Biochemist: The site on our target, a retrotransposon Copia-like N-terminal domain-containing protein from Closterium sp. NIES-67, mixes greasy and aromatic side chains with glutamates and lysines. How does a small helical binder cover the former while satisfying the charges?

The target: MAYPSASLSNPITPLRLDPNGSSPNFKEWSYGVDKHLLSRKIEGICLKDVLLNRGKGKMPILPKKLSATATGEELKTHEESMSKYEESYSVWEQADAAIIGVFVGTTPSELVKTYHNYPSAHAIWEYLNDRFLNKTAKS

The starting 65-residue minibinder: SEEELRQVLKDMLDYLEFRVLQFRHELKEAKSGEEAVEISRKLARKIRRAIKFYGSKAKKVLKRS

Backbone model:
Amino acid sequence: MAYPSASLSNPITPLRLDPNGSSPNFKEWSYGVDKHLLSRKIEGICLKDVLLNRGKGKMPILPKKLSATATGEELKTHEESMSKYEESYSVWEQADAAIIGVFVGTTPSELVKTYHNYPSAHAIWEYLNDRFLNKTAKS
Amino acid sequence: SEEELRQVLKDMLDYLEFRVLQFRHELKEAKSGEEAVEISRKLARKIRRAIKFYGSKAKKVLKRS
């Protein structure tokens, strides 16, 4: 029952699409997503930071390849770095998946079909903002 | 992308090379057959984890292409 308690705490009005492809409530939906994710953390990482690909929410960077001539001490240091990377990536991936779940649960299936294979929540967020935030351009 | 997939597979190869180097180093320091067996078992577990980790990443990249 993970979604009901999160929904009740910071509900998100589902995104609506007009027949012309615009969204009359994009700003309302966007604000709801922002508040919802700001209130959620996974392993101490705020989901809004993952959404925005900033701070501790950035996708972890793989340590550089170790030299074939590495010493025993360099091997030990590299193992520690790889362990931290793998742990950080696992947490990041979990948070990213949670945000994508929010998008799938609050946007029309027509949009889900477009973004379902995007590489991250951040990429989906950029797509949605690019498509709908430009109200002055009336796309 | 195809480039993304190649990078994931290269990262996996680099990881395996690291584990081979570590395994060789640890075997040189092993003081008994029992210690060498334990080093081998640890390596097998780490390789299995790595196959899952990098396999999952590669699968996600494939779904996007």
């Amino acid at each position: 029952m993970a979604y009901p308690s999160a929904s009740l705490s910071n509900p998100i009005t589902p995104l609506r699409l007009d027949p012309n492809g615009s969204s009359p409530n994009f700003k309302e939906w966007s604000y709801g997503v922002d508040k919802h994710l700001l209130s959620r953390k996974i392993e101490g990482i705020c989901l809004k930071d993952v959404l925005l690909n900033r701070g501790k929410g950035k996708m972890p960077i793989l340590p550089k390849k170790l030299s074939a001539t590495a010493t025993g001490e360099e091997l030990k240091t590299h193992e520690e770095s790889m362990s931290k990377y793998e742990e950080s990536y696992s947490v990041w991936e979990q948070a990213d998946a949670a945000i994508i779940g929010v998008f799938v649960g609050t946007t029309p299936s027509e949009l889900v079909k477009t973004y379902h294979n995007y590489p991250s929540a951040h990429a989906i967020w950029e797509y949605l903002n690019d498509r709908f935030l430009n109200k002055t351009a009336k796309s | 992308s195809e480039e993304e997939l190649r990078q994931v597979l290269k990262d996996m190869l680099d990881y395996l090379e690291f584990r081979v180097l570590q395994f060789r180093h640890e075997l040189k320091e092993a003081k008994s057959g029992e210690e060498a067996v334990e080093i081998s078992r640890k390596l097998a577990r780490k390789i299995r984890r790595a196959i899952k980790f990098y396999g999952s990443k590669a699968k996600k990249v494939l779904k996007r292409s």

Structural biologist: Its first helix lies along target L62, K65 and the stretch from L75 to M82. Its second reaches target Y85, E86, Y89, E93 and the loop around N117. Every structure and binding outcome here is computed, not measured. Mutated residues are always the binder's, and the partners I give for them are the target's.

Biochemist: The first trial makes D14P, F53Y and R64Y. D14 pairs with target K65, F53 rests on Y85, E86 and Y89, and R64 touches N117 and P119. Is affinity likely to rise or fall?

Structural biologist: It is predicted to fall sharply, and no reliable pose emerges. Proline removes a charge partner for target K65 and may distort the first helix, though the mutations can't be judged separately.

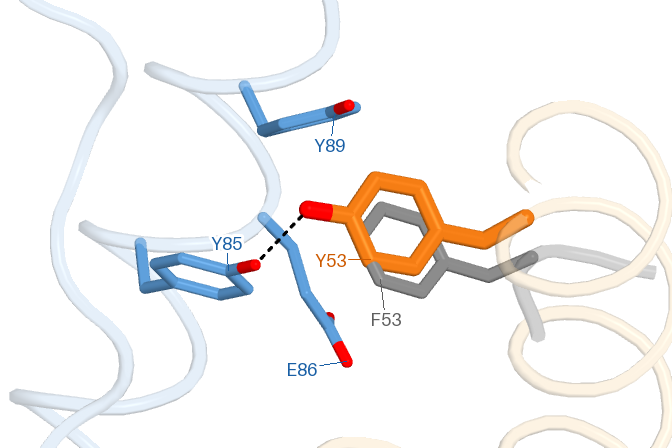
F53Y beside target Y85, E86 and Y89, with the old side chain gray, the new one orange and target residues blue. These views use one predicted model apiece and draw its polar contacts as dashes; the description keeps to bonds found in a majority of the models.

Biochemist: Next come R19K, H25Q, Y54E and K57V. R19 pairs with target E79, H25 meets G72 and L75, Y54 grazes L62 and M82, and K57 hydrogen-bonds to Y85 and leans on Y89. Would these compromise the hold?

Structural biologist: Yes, severely, by prediction. The binder's placement becomes uncertain. Valine cannot make the lysine's hydrogen bond, which may contribute.

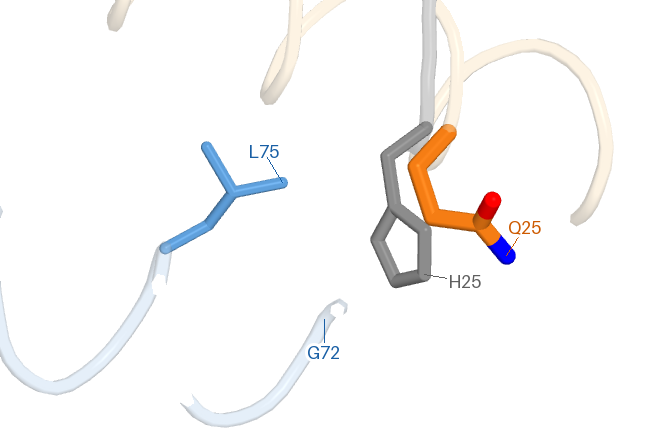
H25Q near target G72 and L75, with the variant laid onto the earlier design's pose.

Biochemist: Should F18L, R49F and Y54Q bind worse than the current lead? F18 sits among target L66, L75, H78 and E79, R49 has no regular partner, and Y54 makes only glancing contact.

Structural biologist: Yes, far worse in the model, with no dependable pose to inspect. Two aromatic rings leave the interface together, so lost packing is one possibility.

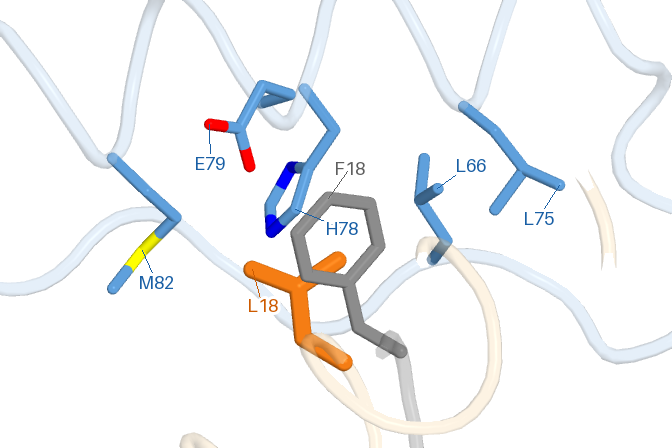
F18L with target L66, L75, H78, E79 and M82.

Biochemist: Take D14L, Q22W and H25E. D14 pairs with target K65, Q22 hydrogen-bonds to E79, and H25 touches G72 and L75. Better, worse or a tie?

Structural biologist: Predicted to be much worse. L14 touches target L62 and K65, W22 covers L75, K76 and E79, and E25 keeps L75. But binder positions 14, 17 and 46 all lose their salt bridges, and the added greasy contact apparently doesn't compensate.

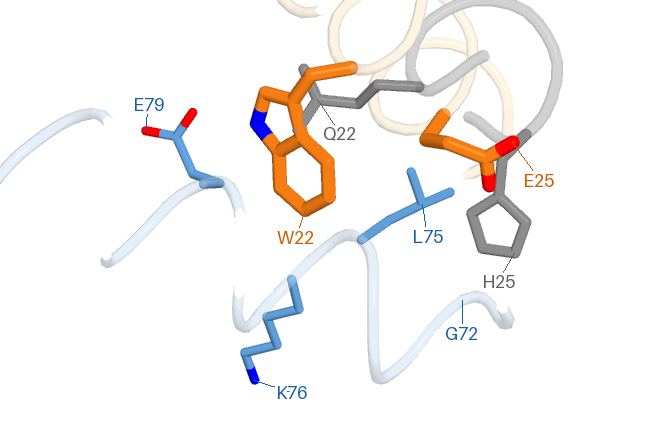
Q22W and H25E with target G72, L75, K76 and E79.

Biochemist: Could E17H, R49H, K57E and K63R cost some grip? E17 pairs with target K65 and K57 contacts Y85 and Y89, while the other two have no steady partners.

Structural biologist: Yes, the computed grip loosens greatly, and the pose is unresolved. I suspect charge: an acid facing target K65 goes, and another appears opposite an already acidic helix.

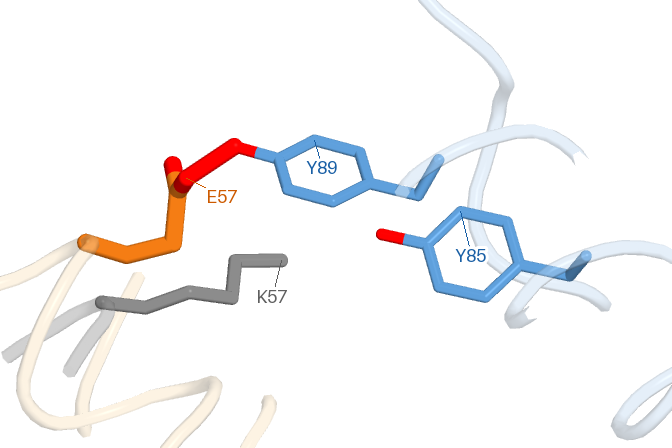
K57E with target Y85 and Y89.

Biochemist: How do D11S, R49I, F53L and K63R affect recognition? D11 touches target L62, F53 lies on Y85, E86 and Y89, and R49 and K63 lack regular contacts.

Structural biologist: Predicted recognition suffers badly, leaving no trustworthy pose. Leucine may cover the target's tyrosines less well than a flat ring does.

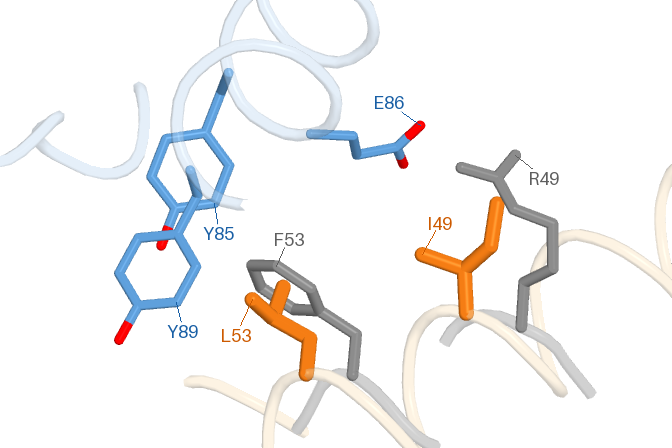
F53L and R49I with target Y85, E86 and Y89.

Biochemist: Do D14E, F53W, K60M and R64Q gain or lose affinity? D14 pairs with target K65 and K60 with E93, F53 sits by the tyrosines, and R64 meets N117 and P119.

Structural biologist: They likely lose a great deal, and the model cannot place the binder securely. Methionine can't form the salt bridge to target E93, but the cause could lie with any of the four.

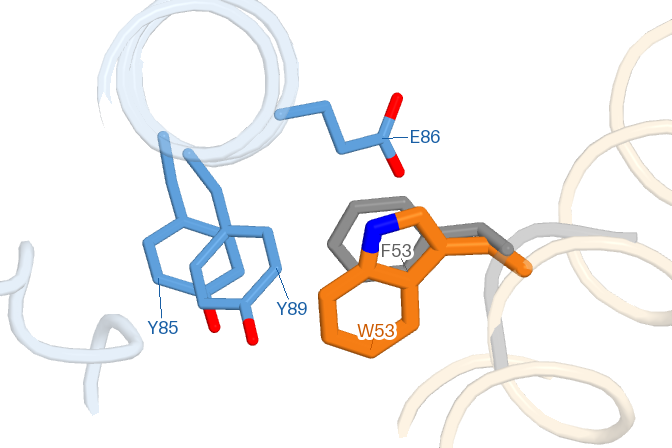
F53W with target Y85, E86 and Y89, the variant laid onto the earlier design's pose.

Biochemist: Would D11P, K46E and F53Y weaken the hold? D11 rests on target L62, K46 pairs with E79, and F53 meets Y85, E86 and Y89.

Structural biologist: Yes, drastically, in a prediction that yields no firm pose. A proline within a helix and an acid facing target E79 are both plausible liabilities.

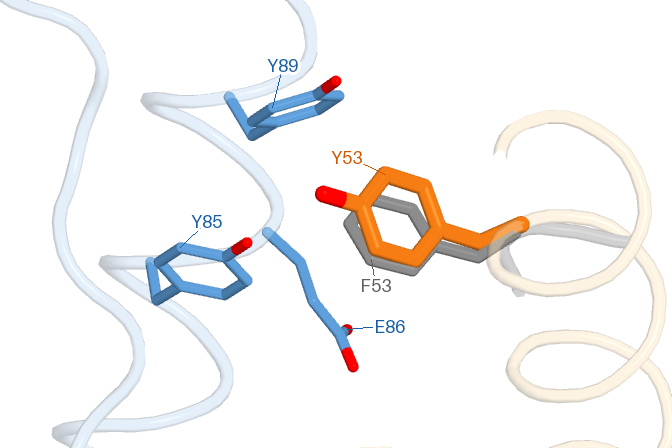
F53Y with target Y85, E86 and Y89, the variant laid onto the earlier design's pose.

Biochemist: Now Q22R, H25V, K63L and R64Y. Q22 hydrogen-bonds to target E79, H25 touches G72 and L75, K63 is unengaged, and R64 lies against N117 and P119. Should this bind worse than the current lead?

Structural biologist: Yes, the prediction is far worse. The docking is too uncertain for contacts to explain why.

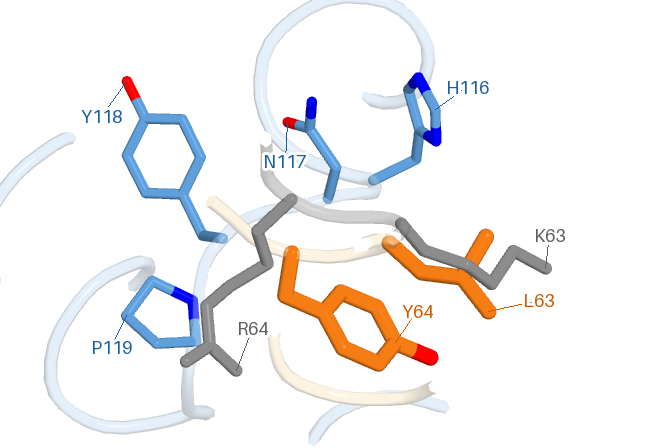
R64Y and K63L with target H116, N117, Y118 and P119, the variant laid onto the earlier design's pose.

Biochemist: How would you label F53W, S56T and R64K? F53 contacts target Y85, E86 and Y89, S56 just brushes E93, and R64 touches N117 and P119.

Structural biologist: Much worse, as modelled. W53 keeps target E86 and Y89 but leaves Y85, T56 has no steady partner, and K64 shifts to Y118. Binder R19 gains a salt bridge to target E86, but those from binder D14 and K60 disappear, which may matter more.

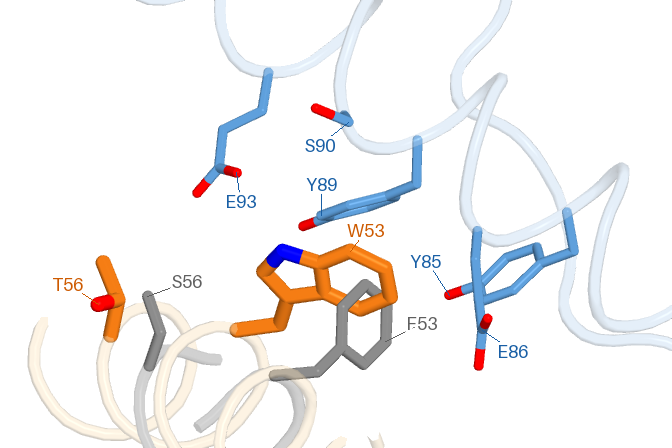
F53W and S56T with target Y85, E86, Y89, S90 and E93.

Biochemist: Could E17D, R19F, H25Q and K60I loosen the grip? E17, R19 and K60 pair with target K65, E79 and E93 respectively, and H25 meets G72 and L75.

Structural biologist: Yes, a large loss is predicted, with no credible pose. Two positive partners for the target's glutamates become hydrophobic, a likely cost.

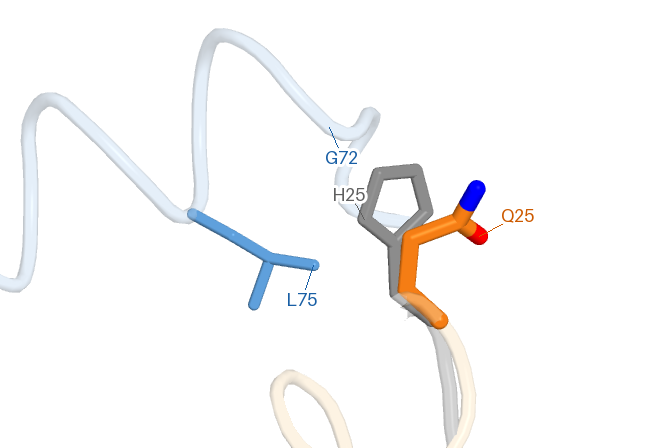
H25Q with target G72 and L75, the variant laid onto the earlier design's pose.

Biochemist: What do V8I, K46R, K52R and V61A do to recognition? Only K46 has a steady partner, target E79.

Structural biologist: Computed recognition drops steeply. R46 keeps the salt bridge and the others still have no steady partner, so the contacts don't explain it.

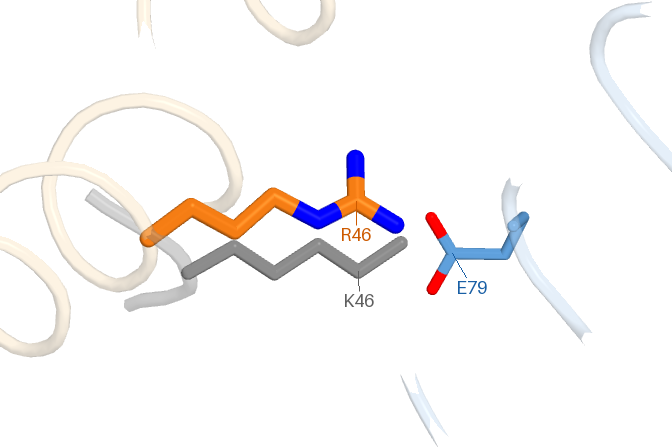
K46R with target E79.

Biochemist: Consider Q22L, I47V and S56R. Q22 hydrogen-bonds to target E79, I47 makes no regular contact, and S56 grazes E93. Is affinity gained or lost?

Structural biologist: It is likely gained, and this becomes the current lead, with all three mutations carried forward. L22 nestles against target L75 and E79, R56 forms a salt bridge with E93, and V47 stays unengaged. Binder K42 also replaces K46 as a partner for target E79. Modest hydrophobic cover and a new charge pair could both help, but neither is isolated.

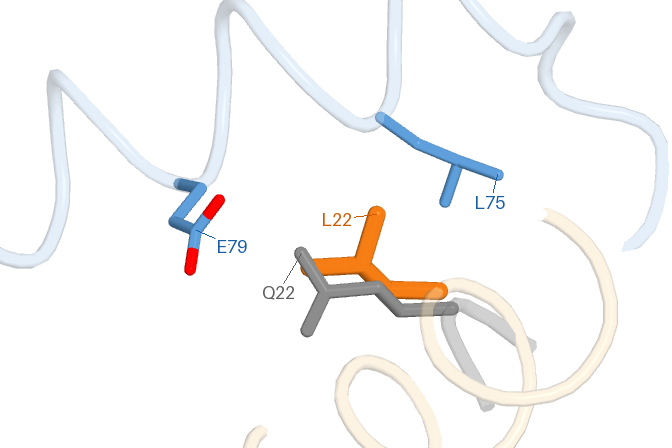
Q22L with target L75 and E79.

Biochemist: On that lead, would D11E, F18Y and R64Q compromise the hold? D11 touches target L62, F18 lies among L66, L75, H78 and E79, and R64 meets N117 and P119.

Structural biologist: Yes, the predicted hold weakens. E11 keeps target L62, Y18 adds backbone hydrogen bonds to L75 and E79, and Q64 retains only P119. Binder K60 swaps target E93 for D96. Perhaps the new hydrogen bonds don't repay the contacts lost along the second helix.

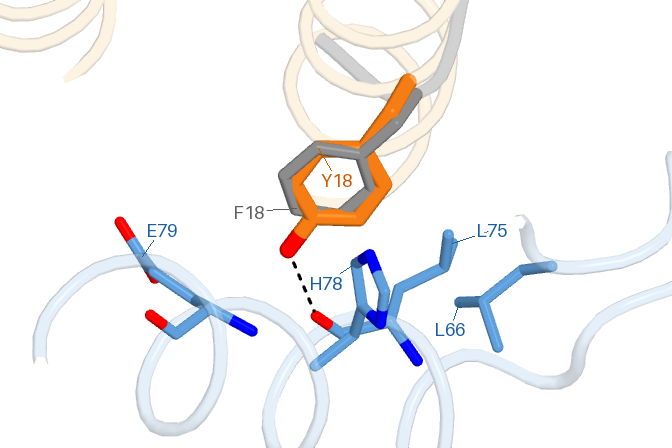
F18Y with target L66, L75, H78 and E79.

Biochemist: Should F18W, F53L and R56M bind worse than the current lead? F18 occupies that same patch, F53 spans target Y85, E86 and Y89, and R56 pairs with E93.

Structural biologist: Yes, worse by prediction. W18 hydrogen-bonds to the target's L75 backbone and reaches M82, but loses L66. L53 keeps only Y89, and M56 touches Y89 and E93 without a salt bridge. Thinner coverage and the missing charge pair may be responsible.

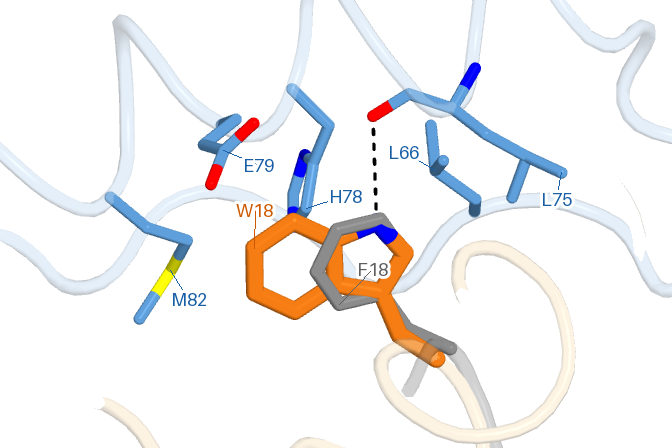
F18W with target L66, L75, H78, E79 and M82.

Biochemist: Then F18S, E26D, F53W and K63R. F18 contacts target L66, L75, H78 and E79, E26 sits near the like-charged E79, F53 meets Y85, E86 and Y89, and K63 skims N117. Better, worse or level?

Structural biologist: Predicted to be better, so all four enter the current lead. S18 hydrogen-bonds to target H78 and touches M82. W53 lies on E86, Y89 and S90 and hydrogen-bonds to E93. R63 settles against N117, while D26 remains near E79. Binder Y15 also gains target L62 and E86. Serine may let the first helix reseat, though leucine, also smaller than phenylalanine, was in a losing variant. F53W was in two, so its value may depend on its company.

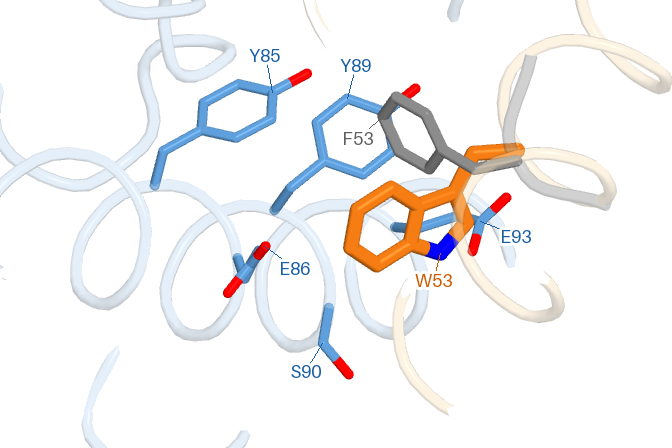
F53W with target Y85, E86, Y89, S90 and E93, the old binder laid onto the new pose.

Biochemist: Could K46R, Y54F, R56K and R64Y cost this lead some grip? K46 now pairs with target E86 and R56 with E93. Y54 hydrogen-bonds to Y85, and R64 bonds to the N117 backbone and touches Y118.

Structural biologist: Yes, the modelled grip loosens. R46 pairs with both target E79 and E86, and K56 keeps E93. However, F54 only grazes Y85, and Y64 lies on Y118 and P119 without the backbone bond. The lost hydrogen bonds are my likeliest explanation.

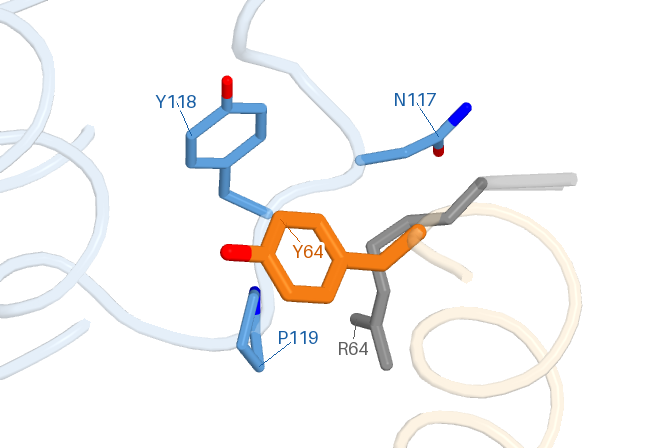
R64Y with target N117, Y118 and P119.

Biochemist: What happens to recognition with Y15E, Y54F, K57H and R63E? Y15 touches target L62 and M82 and hydrogen-bonds to E86, Y54 bonds to Y85, K57 brushes M59 and Y89, and R63 rests on N117.

Structural biologist: It is predicted to suffer greatly, and the pose becomes unreliable. Y15E replaces a well-connected ring with an acid beside target E86, and Y54F removes a bonding hydroxyl. Either could contribute.

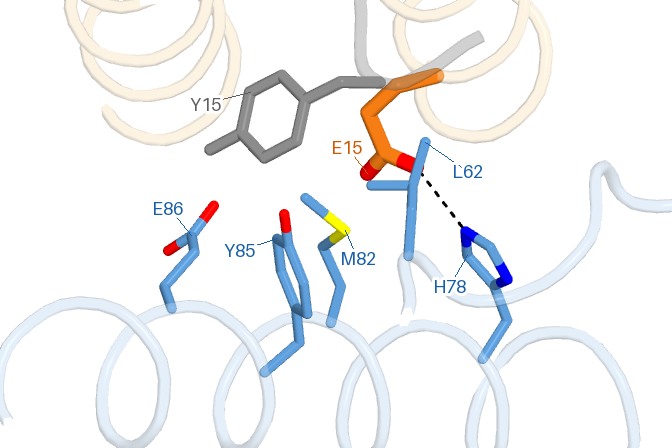
Y15E with target L62, H78, M82, Y85 and E86.

Biochemist: Which design is best overall?

Structural biologist: The one carrying F18S, Q22L, E26D, I47V, F53W, S56R and K63R. It is predicted to bind far better than the start, with a confidently modelled interface.

Its sequence: SEEELRQVLKDMLDYLESRVLLFRHDLKEAKSGEEAVEISRKLARKVRRAIKWYGRKAKKVLRRS

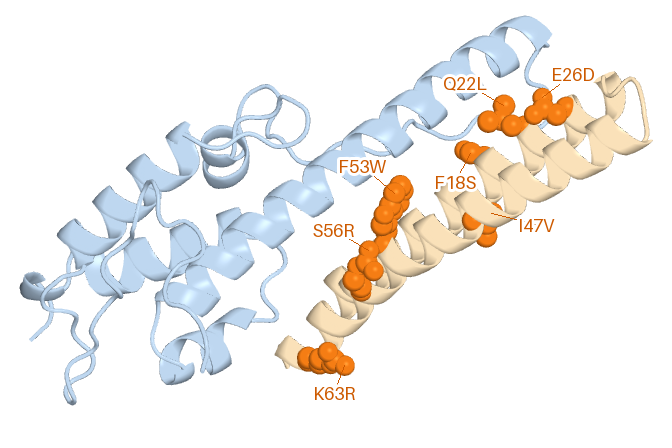
The whole final complex, with the target pale blue, the binder pale orange and side chains that differ from the start as orange spheres.

Biochemist: So what does this target want from a binder?

Structural biologist: On the binder's first helix, the predictions favor acids at 14 and 17 for target K65, and arginine at 19 for E79 and E86. Leucines at 21 and 22 cover the greasy patch around target L75, serine at 18 bonds to H78, and tyrosine at 15 offers a ring to L62 and M82 and a hydroxyl to E86.

On the second helix, they favor positive side chains at 46 and 56 for target E86 and E93, tryptophan at 53 against Y89, tyrosine at 54 bonding to Y85, and arginines at 63 and 64 for the N117 loop.

They disfavor helix prolines, new acids facing the target's glutamates, and giving up salt bridges for hydrophobic bulk. Since every trial combines mutations, these are inferences about combinations, and no single mutation has been tested alone.